Changing a minibinder against a Nocardia esterase family protein

The target is an esterase family protein from Nocardia.

Target sequence: MLTVLAVTTVLTAGAGHADPGGEPTRLVVHSASMGADIDVDILVPADPVASPVLVLLDGADAGRDSGARAGDWLTKTDAAELFRDKNVTVALPVGGAGSFYTDWRHPDPVLGTYRWETFLTEELPATLRAAYAVDTDRSALIGPSMGGHAALTLAARHPGHYRFAGAFSSCPASADPFAQQSIRANVVSRGGDPDLMCGPPDDPRRRDHDPLLLAENLRGTTLFVTVGAGMPDPGDTVEDTVTGAPLEWGANTCTGVRHRNRRDDRPLRQAVSHRHHRAT

Starting binder: MKLNLSPEEIEEPMNAIQEWLENKDKYEKQYKEGLITKEELDKKFEYYKKALYEFFDFVLQYLE

Folding the sequences together gives this model.
């Protein structure tokens, strides 16, 4: 049986030449903690030995709505071209719809066993070091929405792991009841039960997943934060400082409540500027 | 080509990224409904791509 499905001719243009650091390499990472194989697309630089690592996380659909087995960064952006000539190893995990890239307290009957924090902070770095000899001490974690919240949360929960944590369209005060409504809606819309993730909304364990409440742990990490659509526009603007102001500004913006980081009386690393609501 | 941006200079790329992320479904719907042209949609996407290039050049400076 000849099954030359009409593979589109779009594939033939790239077949004649291997680009140095150009095409994604699919790495299949066995996750002992999740009991599953996780696909990770890697943008491998010309020489990955001792290169820094950039992990790009997805929004809550995590590529599910595309039907592709690739995440949003490859299917909705020009990431493969963007990084073609950069000296960085880029990891683009596939899957984890509605996971918030955390370790769920319980398996979910629809979503399965989610241990995405363990995967991203332990299993994936070990695999990248073994496969490419990358320098995981020079790592960044960046994403939009669900992925941005996770980037801030994981950096705060694992001090020293990341030099840079970036969040687009995210709320850093995730223990706040308003932010929790959005988080829970995102999990439910992907078929999950958010109580299986971190417990009900008033569970004290949510404080362990709030990057604003954990801000002292972010010393030595450069931060970037912008606030997501659909959050209330607060009346306040926080001045840029190196003392946690980007997190306070983000929290005030997304919750409409004036927050003050009480554990942040020491300088953070320089904050990357955050979105101003009065722009344009 | 290498872009060397300060924190103040990254604000506009960041705003452009945010604007696209918040509005992409609306723009795609407007295109399907004939309210904007394909060229207008592509121009918004090209502005977003340029902003991503500038943003990640900035990020990579912090990994060295």
């Amino acid at each position: 049986m000849l099954t030359v499905l009409a593979v589109t001719t779009v594939l033939t243009a790239g077949a004649g030449h291997a680009d140095p650091g150009g095409e994604p390499t699919r790495l299949v990472v066995h996750s002992a903690s999740m009991g599953a194989d996780i696909d990770v697309d890697i943008l491998v630089p010309a020489d990955p030995v001792a290169s820094p690592v950039l992990v790009l996380l997805d929004g809550a659909d995590a590529g599910r709505d595309s039907g592709a087995r690739a995440g949003d960064w490859l299917t909705k952006t020009d990431a493969a071209e963007l990084f073609r000539d950069k000296n960085v190893t880029v990891a683009l995990p596939v899957g984890g719809a509605g996971s918030f890239y955390t370790d769920w307290r319980h398996p979910d009957p629809v979503l399965g066993t989610y241990r995405w924090e363990t995967f991203l902070t332990e299993e994936l770095p070990a695999t990248l070091r073994a496969a490419y000899a990358v320098d995981t001490d020079r790592s960044a974690l960046i994403g939009p929405s669900m992925g941005g919240h996770a980037a801030l949360t994981l950096a705060a929960r694992h001090p020293g792991h990341y030099r840079f944590a970036g969040a687009f369209s995210s709320c850093p005060a995730s223990a706040d009841p308003f932010a929790q409504q959005s988080i829970r809606a995102n999990v439910v819309s992907r078929g999950g039960d958010p109580d299986l993730m971190c417990g009900p909304p008033d569970d004290p364990r949510r404080r362990d997943h709030d990057p604003l409440l954990l801000a002292e742990n972010l010393r030595g990490t450069t931060l970037f934060v912008t606030v997501g659509a659909g959050m209330p526009d607060p009346g306040d603007t926080v001045e840029d400082t190196v003392t946690g102001a980007p997190l306070e500004w983000g929290a005030n913006t997304c919750t409409g409540v004036r927050h003050r980081n009480r554990r942040d009386d020491r300088p953070l690393r320089q904050a990357v500027s955050h979105r101003h609501h009065r722009a344009t | 080509m290498k872009l060397n941006l300060s924190p103040e200079e990254i604000e506009e790329p960041m705003n452009a990224i945010q604007e696209w992320l918040e509005n992409k479904d609306k723009y795609e719907k407007q295109y399907k409904e004939g309210l904007i042209t394909k060229e207008e949609l592509d121009k918004k996407f090209e502005y977003y791509k340029k902003a991503l290039y500038e943003f990640f050049d900035f990020v990579l400076q912090y990994l060295e």

All structures and binding outcomes described here are computed predictions, not experimental observations.

The first variant, Tyr62→Phe, changes a residue on the binder's second helix that rests against target Phe164 and Thr222. It ranks worse than the starting design, which remains the incumbent, the best design so far. Phenylalanine keeps both contacts, so they do not explain why the hydroxyl is preferred.

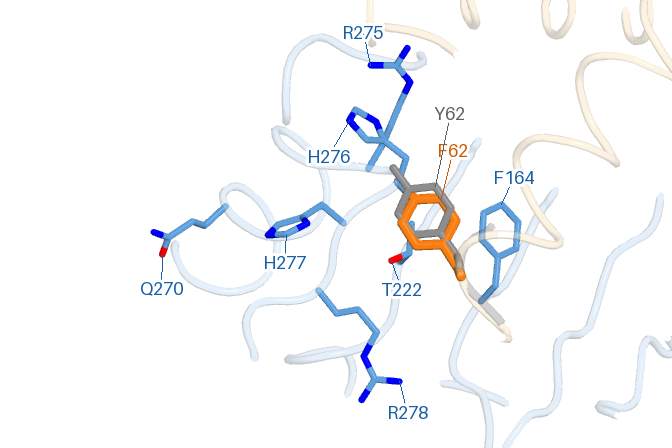
Tyr62→Phe near target Phe164 and Thr222, with the old side chain gray, the new one orange and target residues blue. In every panel, a dashed line is a polar contact in that particular model; only those that persist from model to model count as bonds in the text.

Leu52→Phe enlarges a second-helix residue that touches target Thr77. The change is predicted to be harmless, but brings no gain and is not kept. The ring also reaches target Trp73, Ala79, Leu82 and Phe83, showing that wider contact need not raise a design's rank.

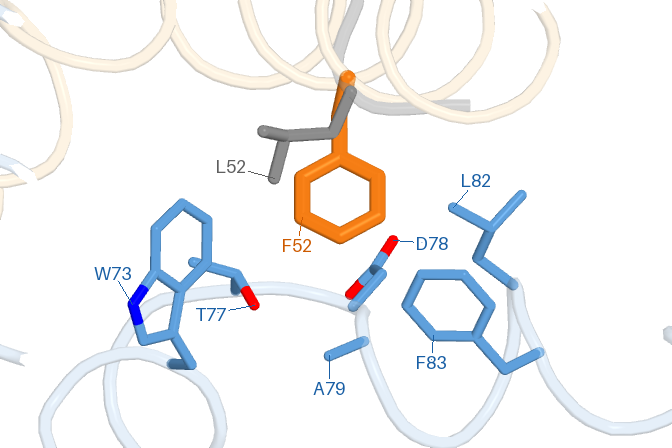
Leu52→Phe among target Trp73, Thr77, Leu82 and Phe83.

Next comes Asn15→Glu + Phe45→Asp + Leu52→Glu + Tyr53→Leu. Binder Asn15 has no stable partner, Phe45 grazes target Lys76, Leu52 meets target Thr77, and Tyr53 touches target Leu82 and hydrogen-bonds to target Asp78. The variant scores about level with the incumbent, which stays. Glu52 and Leu53 both touch target Leu82, perhaps offsetting the lost hydrogen bond and the repulsion between Glu52 and target Asp78.

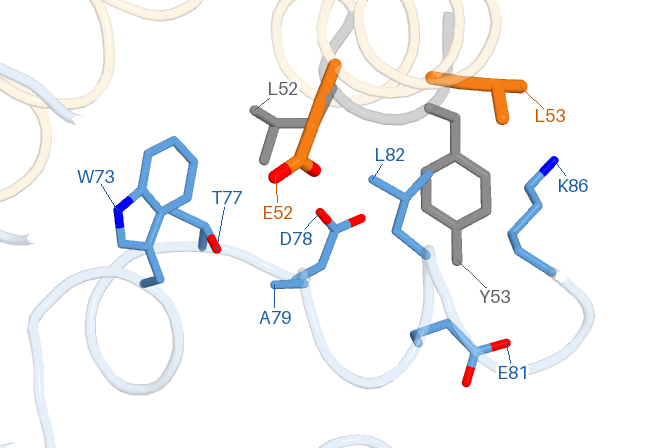
Leu52→Glu + Tyr53→Leu near target Asp78 and Leu82.

In Met1→Tyr + Glu11→Val + Ile17→Met + Glu22→Arg, the first two positions begin with little or no contact, while Ile17 lies against target Phe168 and Glu22 hydrogen-bonds to the backbone of target Ala229. The set is predicted to impair binding. Met17 keeps its partner but Arg22 does not, a possible cause that cannot be separated from the other changes.

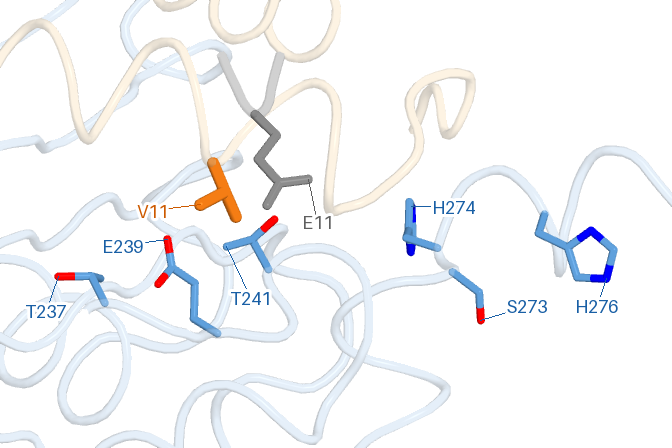
Glu11→Val with target Thr237, Glu239 and His276.

Gln18→His + Tyr53→Phe + Phe56→Trp + Val59→Phe alters both helices. Gln18 hydrogen-bonds to target Ser169, Thr226 and Val227, and Tyr53 to target Asp78, while Phe56 and Val59 cover a hydrophobic surface including target Trp73 and Ile142. This variant scores far below the incumbent. No reliable bound arrangement emerges, possibly because the larger rings crowd the interface.

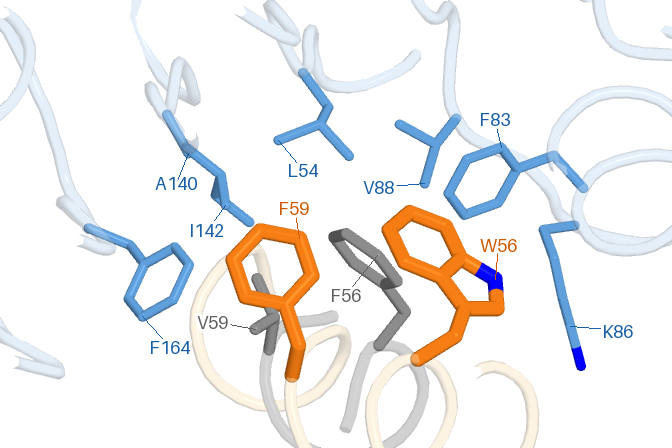
Phe56→Trp + Val59→Phe with target Phe83, Ile142 and Phe164.

Leu52→Arg puts a positive charge in place of the leucine beside target Thr77. It is expected to reduce affinity. Arginine touches target Leu82 and forms a salt bridge with target Asp78, but the binder shifts, and the ion pair may not repay the cost of confining this long side chain.

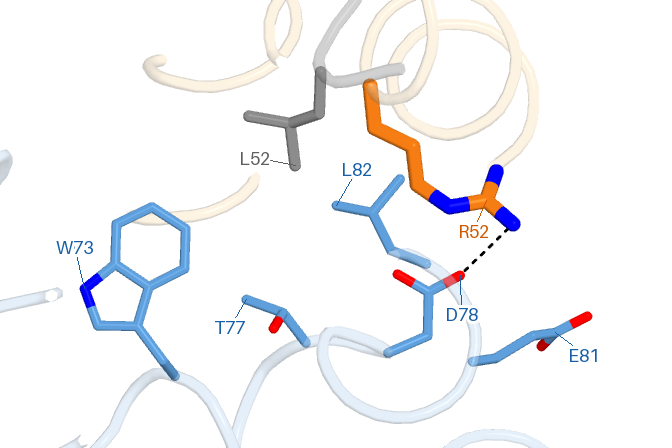
Leu52→Arg near target Asp78 and Leu82.

Phe56→Trp, now alone, enlarges the ring seated among target Leu54, Leu56, Trp73, Leu82 and Phe83. The change is predicted to be harmful. Tryptophan gives up target Leu82 and reaches target Ile142 and Phe168, while binder Ile17 loses target Phe168. The pocket appears better sized for phenylalanine.

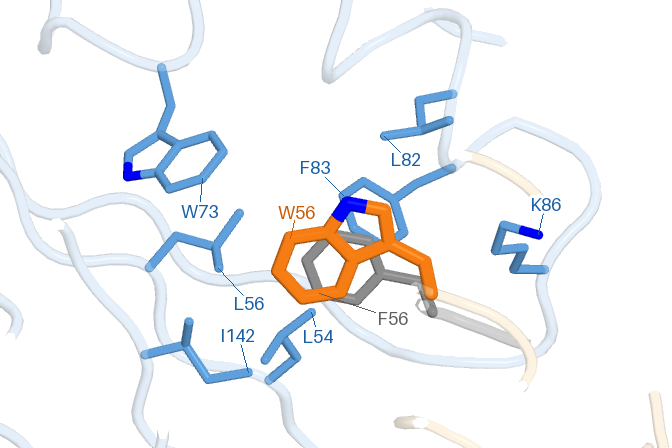
Phe56→Trp among target Leu54, Trp73, Phe83 and Ile142.

Glu11→Asn removes a first-helix charge that has no lasting target contact. The variant ranks worse. Asparagine only brushes target Thr237 and Val238, and the contacts offer no clear explanation.

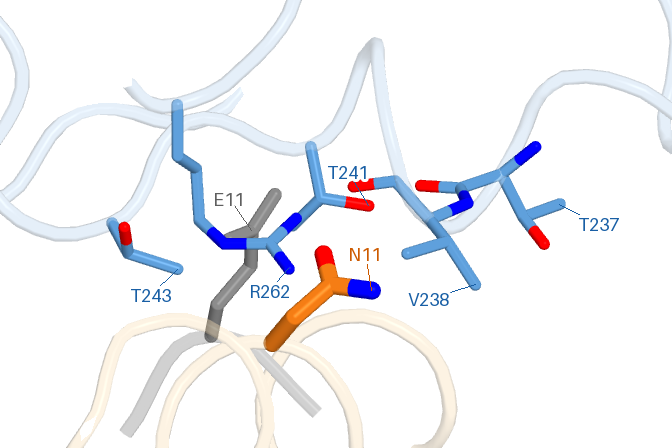
Glu11→Asn near target Thr237 and Val238, with the old binder superimposed on the new pose.

Phe56→Asp swaps the ring in the pocket around target Trp73 and Phe83 for a short acid. It is predicted to impair binding severely. The binder can no longer be placed with confidence, probably because aspartate leaves a cavity and brings a charge into nonpolar surroundings.

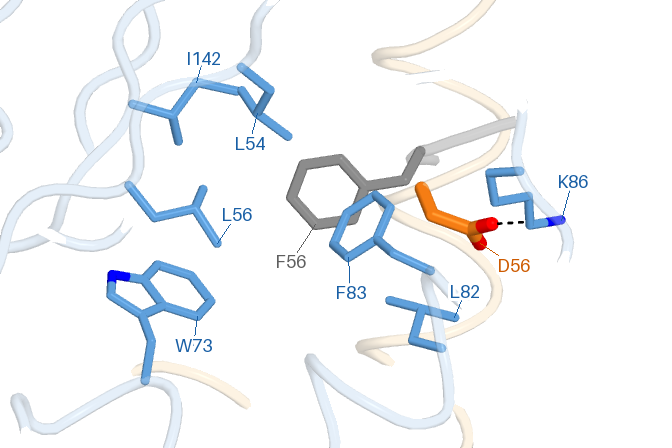
Phe56→Asp with target Leu54, Leu56, Trp73 and Phe83.

Phe55→Tyr adds a hydroxyl to a second-helix ring lying against target Ile142, Phe168 and Phe224. This is predicted to improve binding, and the variant becomes the incumbent. Tyrosine keeps the first two partners, and the binder shifts so that its Pro7 meets target Phe224 and its Met14 meets target Phe168 and Val225. The gain may come from this repacking, since the hydroxyl shows no hydrogen bond to the target.

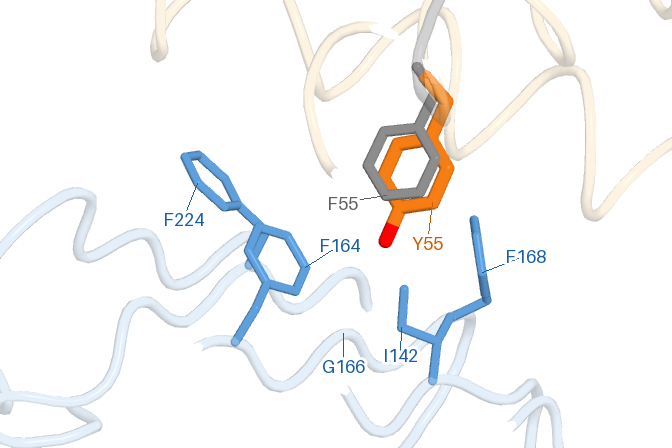
Phe55→Tyr near target Ile142, Phe168 and Phe224.

On this background comes Ile17→Val + Lys49→Leu + Leu52→Val + Glu64→Leu. Ile17 now touches target Trp73 and Phe168, Lys49 forms a salt bridge with target Glu81, Leu52 meets target Asp78 and Leu82, and the Glu64 backbone hydrogen-bonds to target Arg163. The variant ranks far worse. Its placement is uncertain; shorter side chains and the lost salt bridge could both contribute.

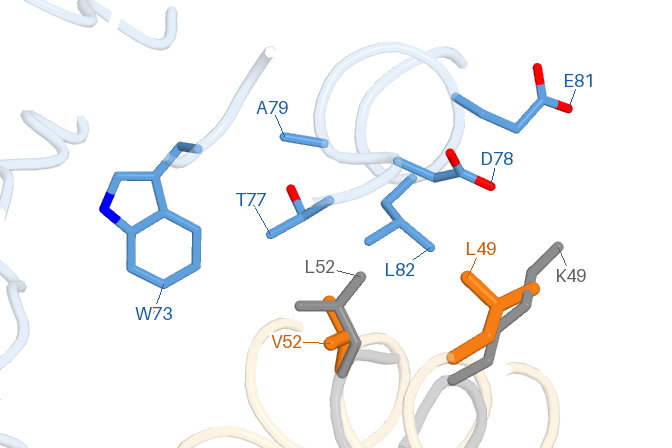
Leu52→Val + Lys49→Leu with target Asp78, Glu81 and Leu82.

Gln18→Met + Leu21→Phe + Lys24→Met + Lys49→Val replaces first-helix residues facing target Phe168, Trp73 and Lys76, respectively, along with the lysine paired with target Glu81. The combination is expected to reduce affinity sharply. Met18 and Phe21 broaden their contacts and Met24 keeps its own, but Val49 leaves the target. The lost salt bridge and crowding by Phe21 are possible causes, neither of them isolated.

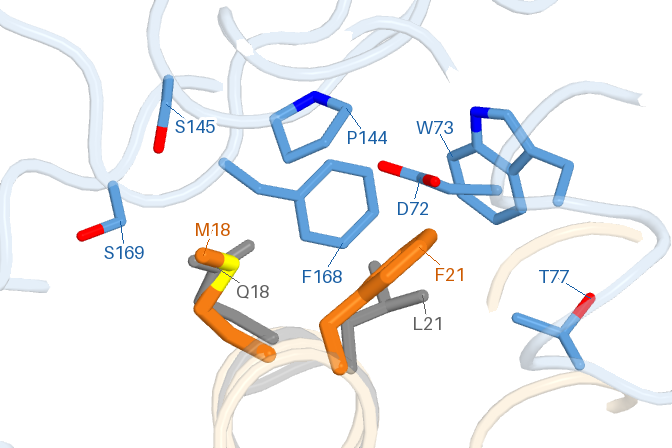
Leu21→Phe + Gln18→Met near target Trp73, Pro144 and Phe168.

In Ile10→Val + Asn15→Lys + Gln18→Met + Glu54→Leu, Ile10 begins against target Phe224 and Gln18 against target Phe168 and Ser169, while Asn15 skims target Thr226 and Glu54 has no regular partner. The variant scores above the incumbent and replaces it. On the binder, Val10 holds its contact, Lys15 and Leu54 find no lasting partner, and Met18 adds target Pro144. Methionine plausibly suits this largely nonpolar patch, but the credit belongs to the whole set.

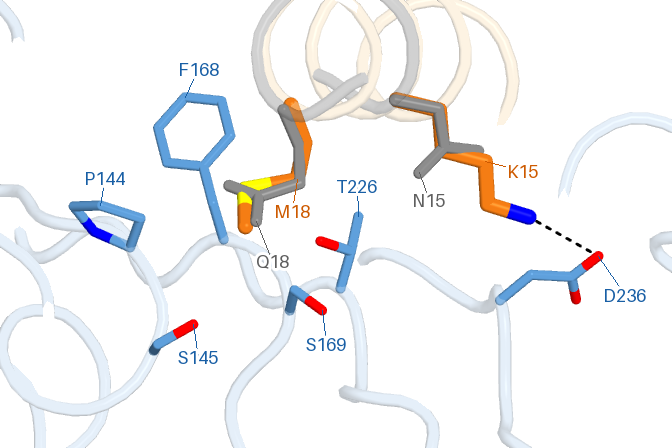
Gln18→Met + Asn15→Lys near target Pro144, Phe168, Ser169 and Thr226.

Lys26→Leu changes a first-helix residue that does not engage the target. It ranks about the same and is not carried forward. Leucine reaches target Asp236, a charged partner that probably offers little to a hydrocarbon side chain.

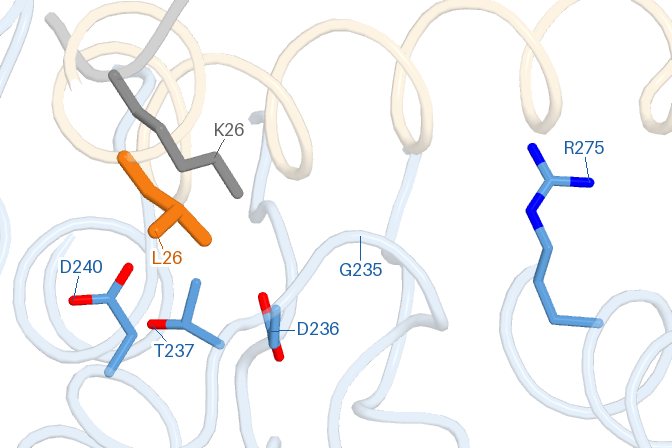
Lys26→Leu near target Asp236.

Leu52→Met puts a longer, unbranched side chain where leucine meets target Asp78 and Leu82. The change is predicted to be harmless, and the incumbent stands. Methionine spreads over target Trp73, Thr77, Ala79 and Leu82, while binder Lys49 and Tyr53 lose their salt bridge and hydrogen bond to target Glu81. The added packing and the lost polar contacts may roughly cancel.

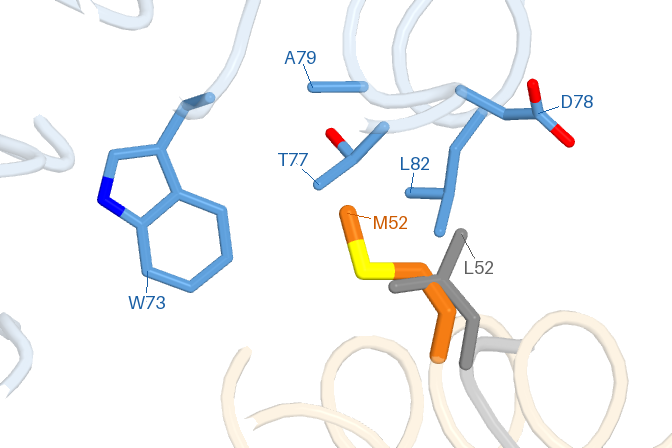
Leu52→Met among target Trp73, Thr77, Ala79 and Leu82.

Lys15→Leu replaces a first-helix lysine with no persistent contact. Predicted binding is essentially unchanged, so the lysine stays. Leucine settles against target Thr226, apparently too modest a contact to matter.

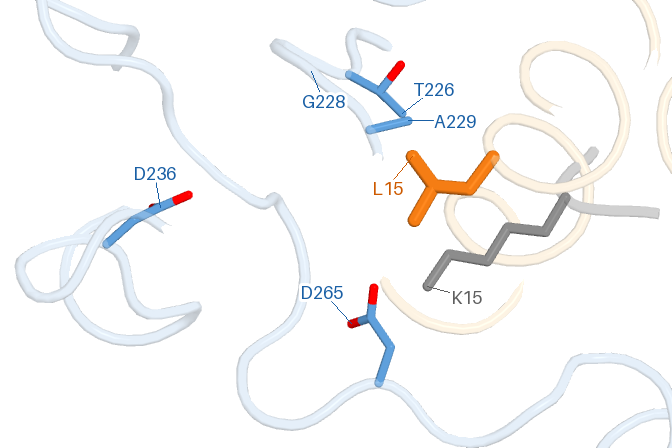
Lys15→Leu near target Thr226.

Tyr48→Phe removes the hydroxyl from a second-helix residue that rests on target Thr77 and hydrogen-bonds to both the backbone and the side chain of target Asp78. The variant scores far below the incumbent. Phenylalanine still touches target Thr77 but can make neither hydrogen bond. Binder Lys49 and Tyr53 form new polar contacts with target Asp78, yet these apparently cannot replace the anchoring that the hydroxyl provides.

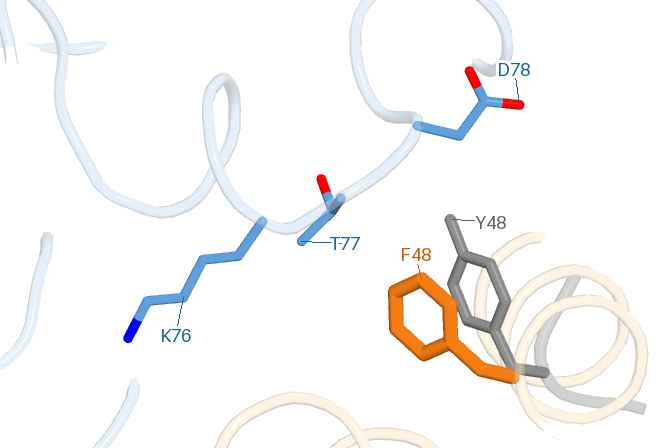
Tyr48→Phe near target Lys76, Thr77 and Asp78.

The best design overall therefore carries Ile10→Val + Asn15→Lys + Gln18→Met + Glu54→Leu + Phe55→Tyr. It ranks far better than the starting binder, and its interface is predicted with confidence.

Final binder: MKLNLSPEEVEEPMKAIMEWLENKDKYEKQYKEGLITKEELDKKFEYYKKALYLYFDFVLQYLE

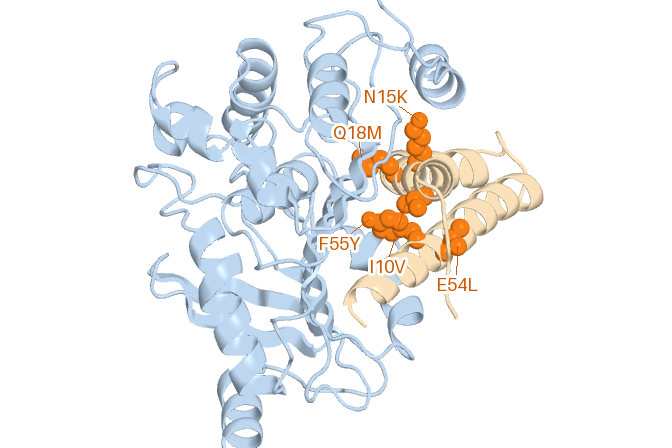
The whole final complex, with the target pale blue, the binder pale orange and the side chains that differ from the start as orange spheres.

Against this target, the predictions favor a closely fitted hydrophobic face built from both binder helices. On the second helix, Phe56 fills the pocket lined by target Leu54, Leu56, Trp73, Leu82 and Phe83, and binder Val59, Leu60 and Leu63 extend the nonpolar surface. Tyrosine is preferred to phenylalanine at position 55, against target Ile142 and Phe168, and at position 62, against target Phe164 and Thr222. On the first helix, the nonpolar Val10, Met14, Ile17 and Met18 cover the region around target Phe168 and Phe224, although Val10 and Met18 are supported only as part of a set.

Beside this face, the predictions strongly favor tyrosine at position 48, where it hydrogen-bonds to target Asp78. Binder Lys49 and Asp57 pair with target Glu81 and Lys86, respectively; both variants that replace Lys49 rank far worse, though each carries other changes. Position 52 accepts leucine, methionine or phenylalanine about equally. The changes to avoid are tryptophan and especially aspartate at 56, arginine at 52, loss of the hydroxyl at 48 or 62 and, for reasons the contacts do not reveal, asparagine at 11. Extra hydrophobic contact at the peripheral positions 15 and 26 brings no predicted gain.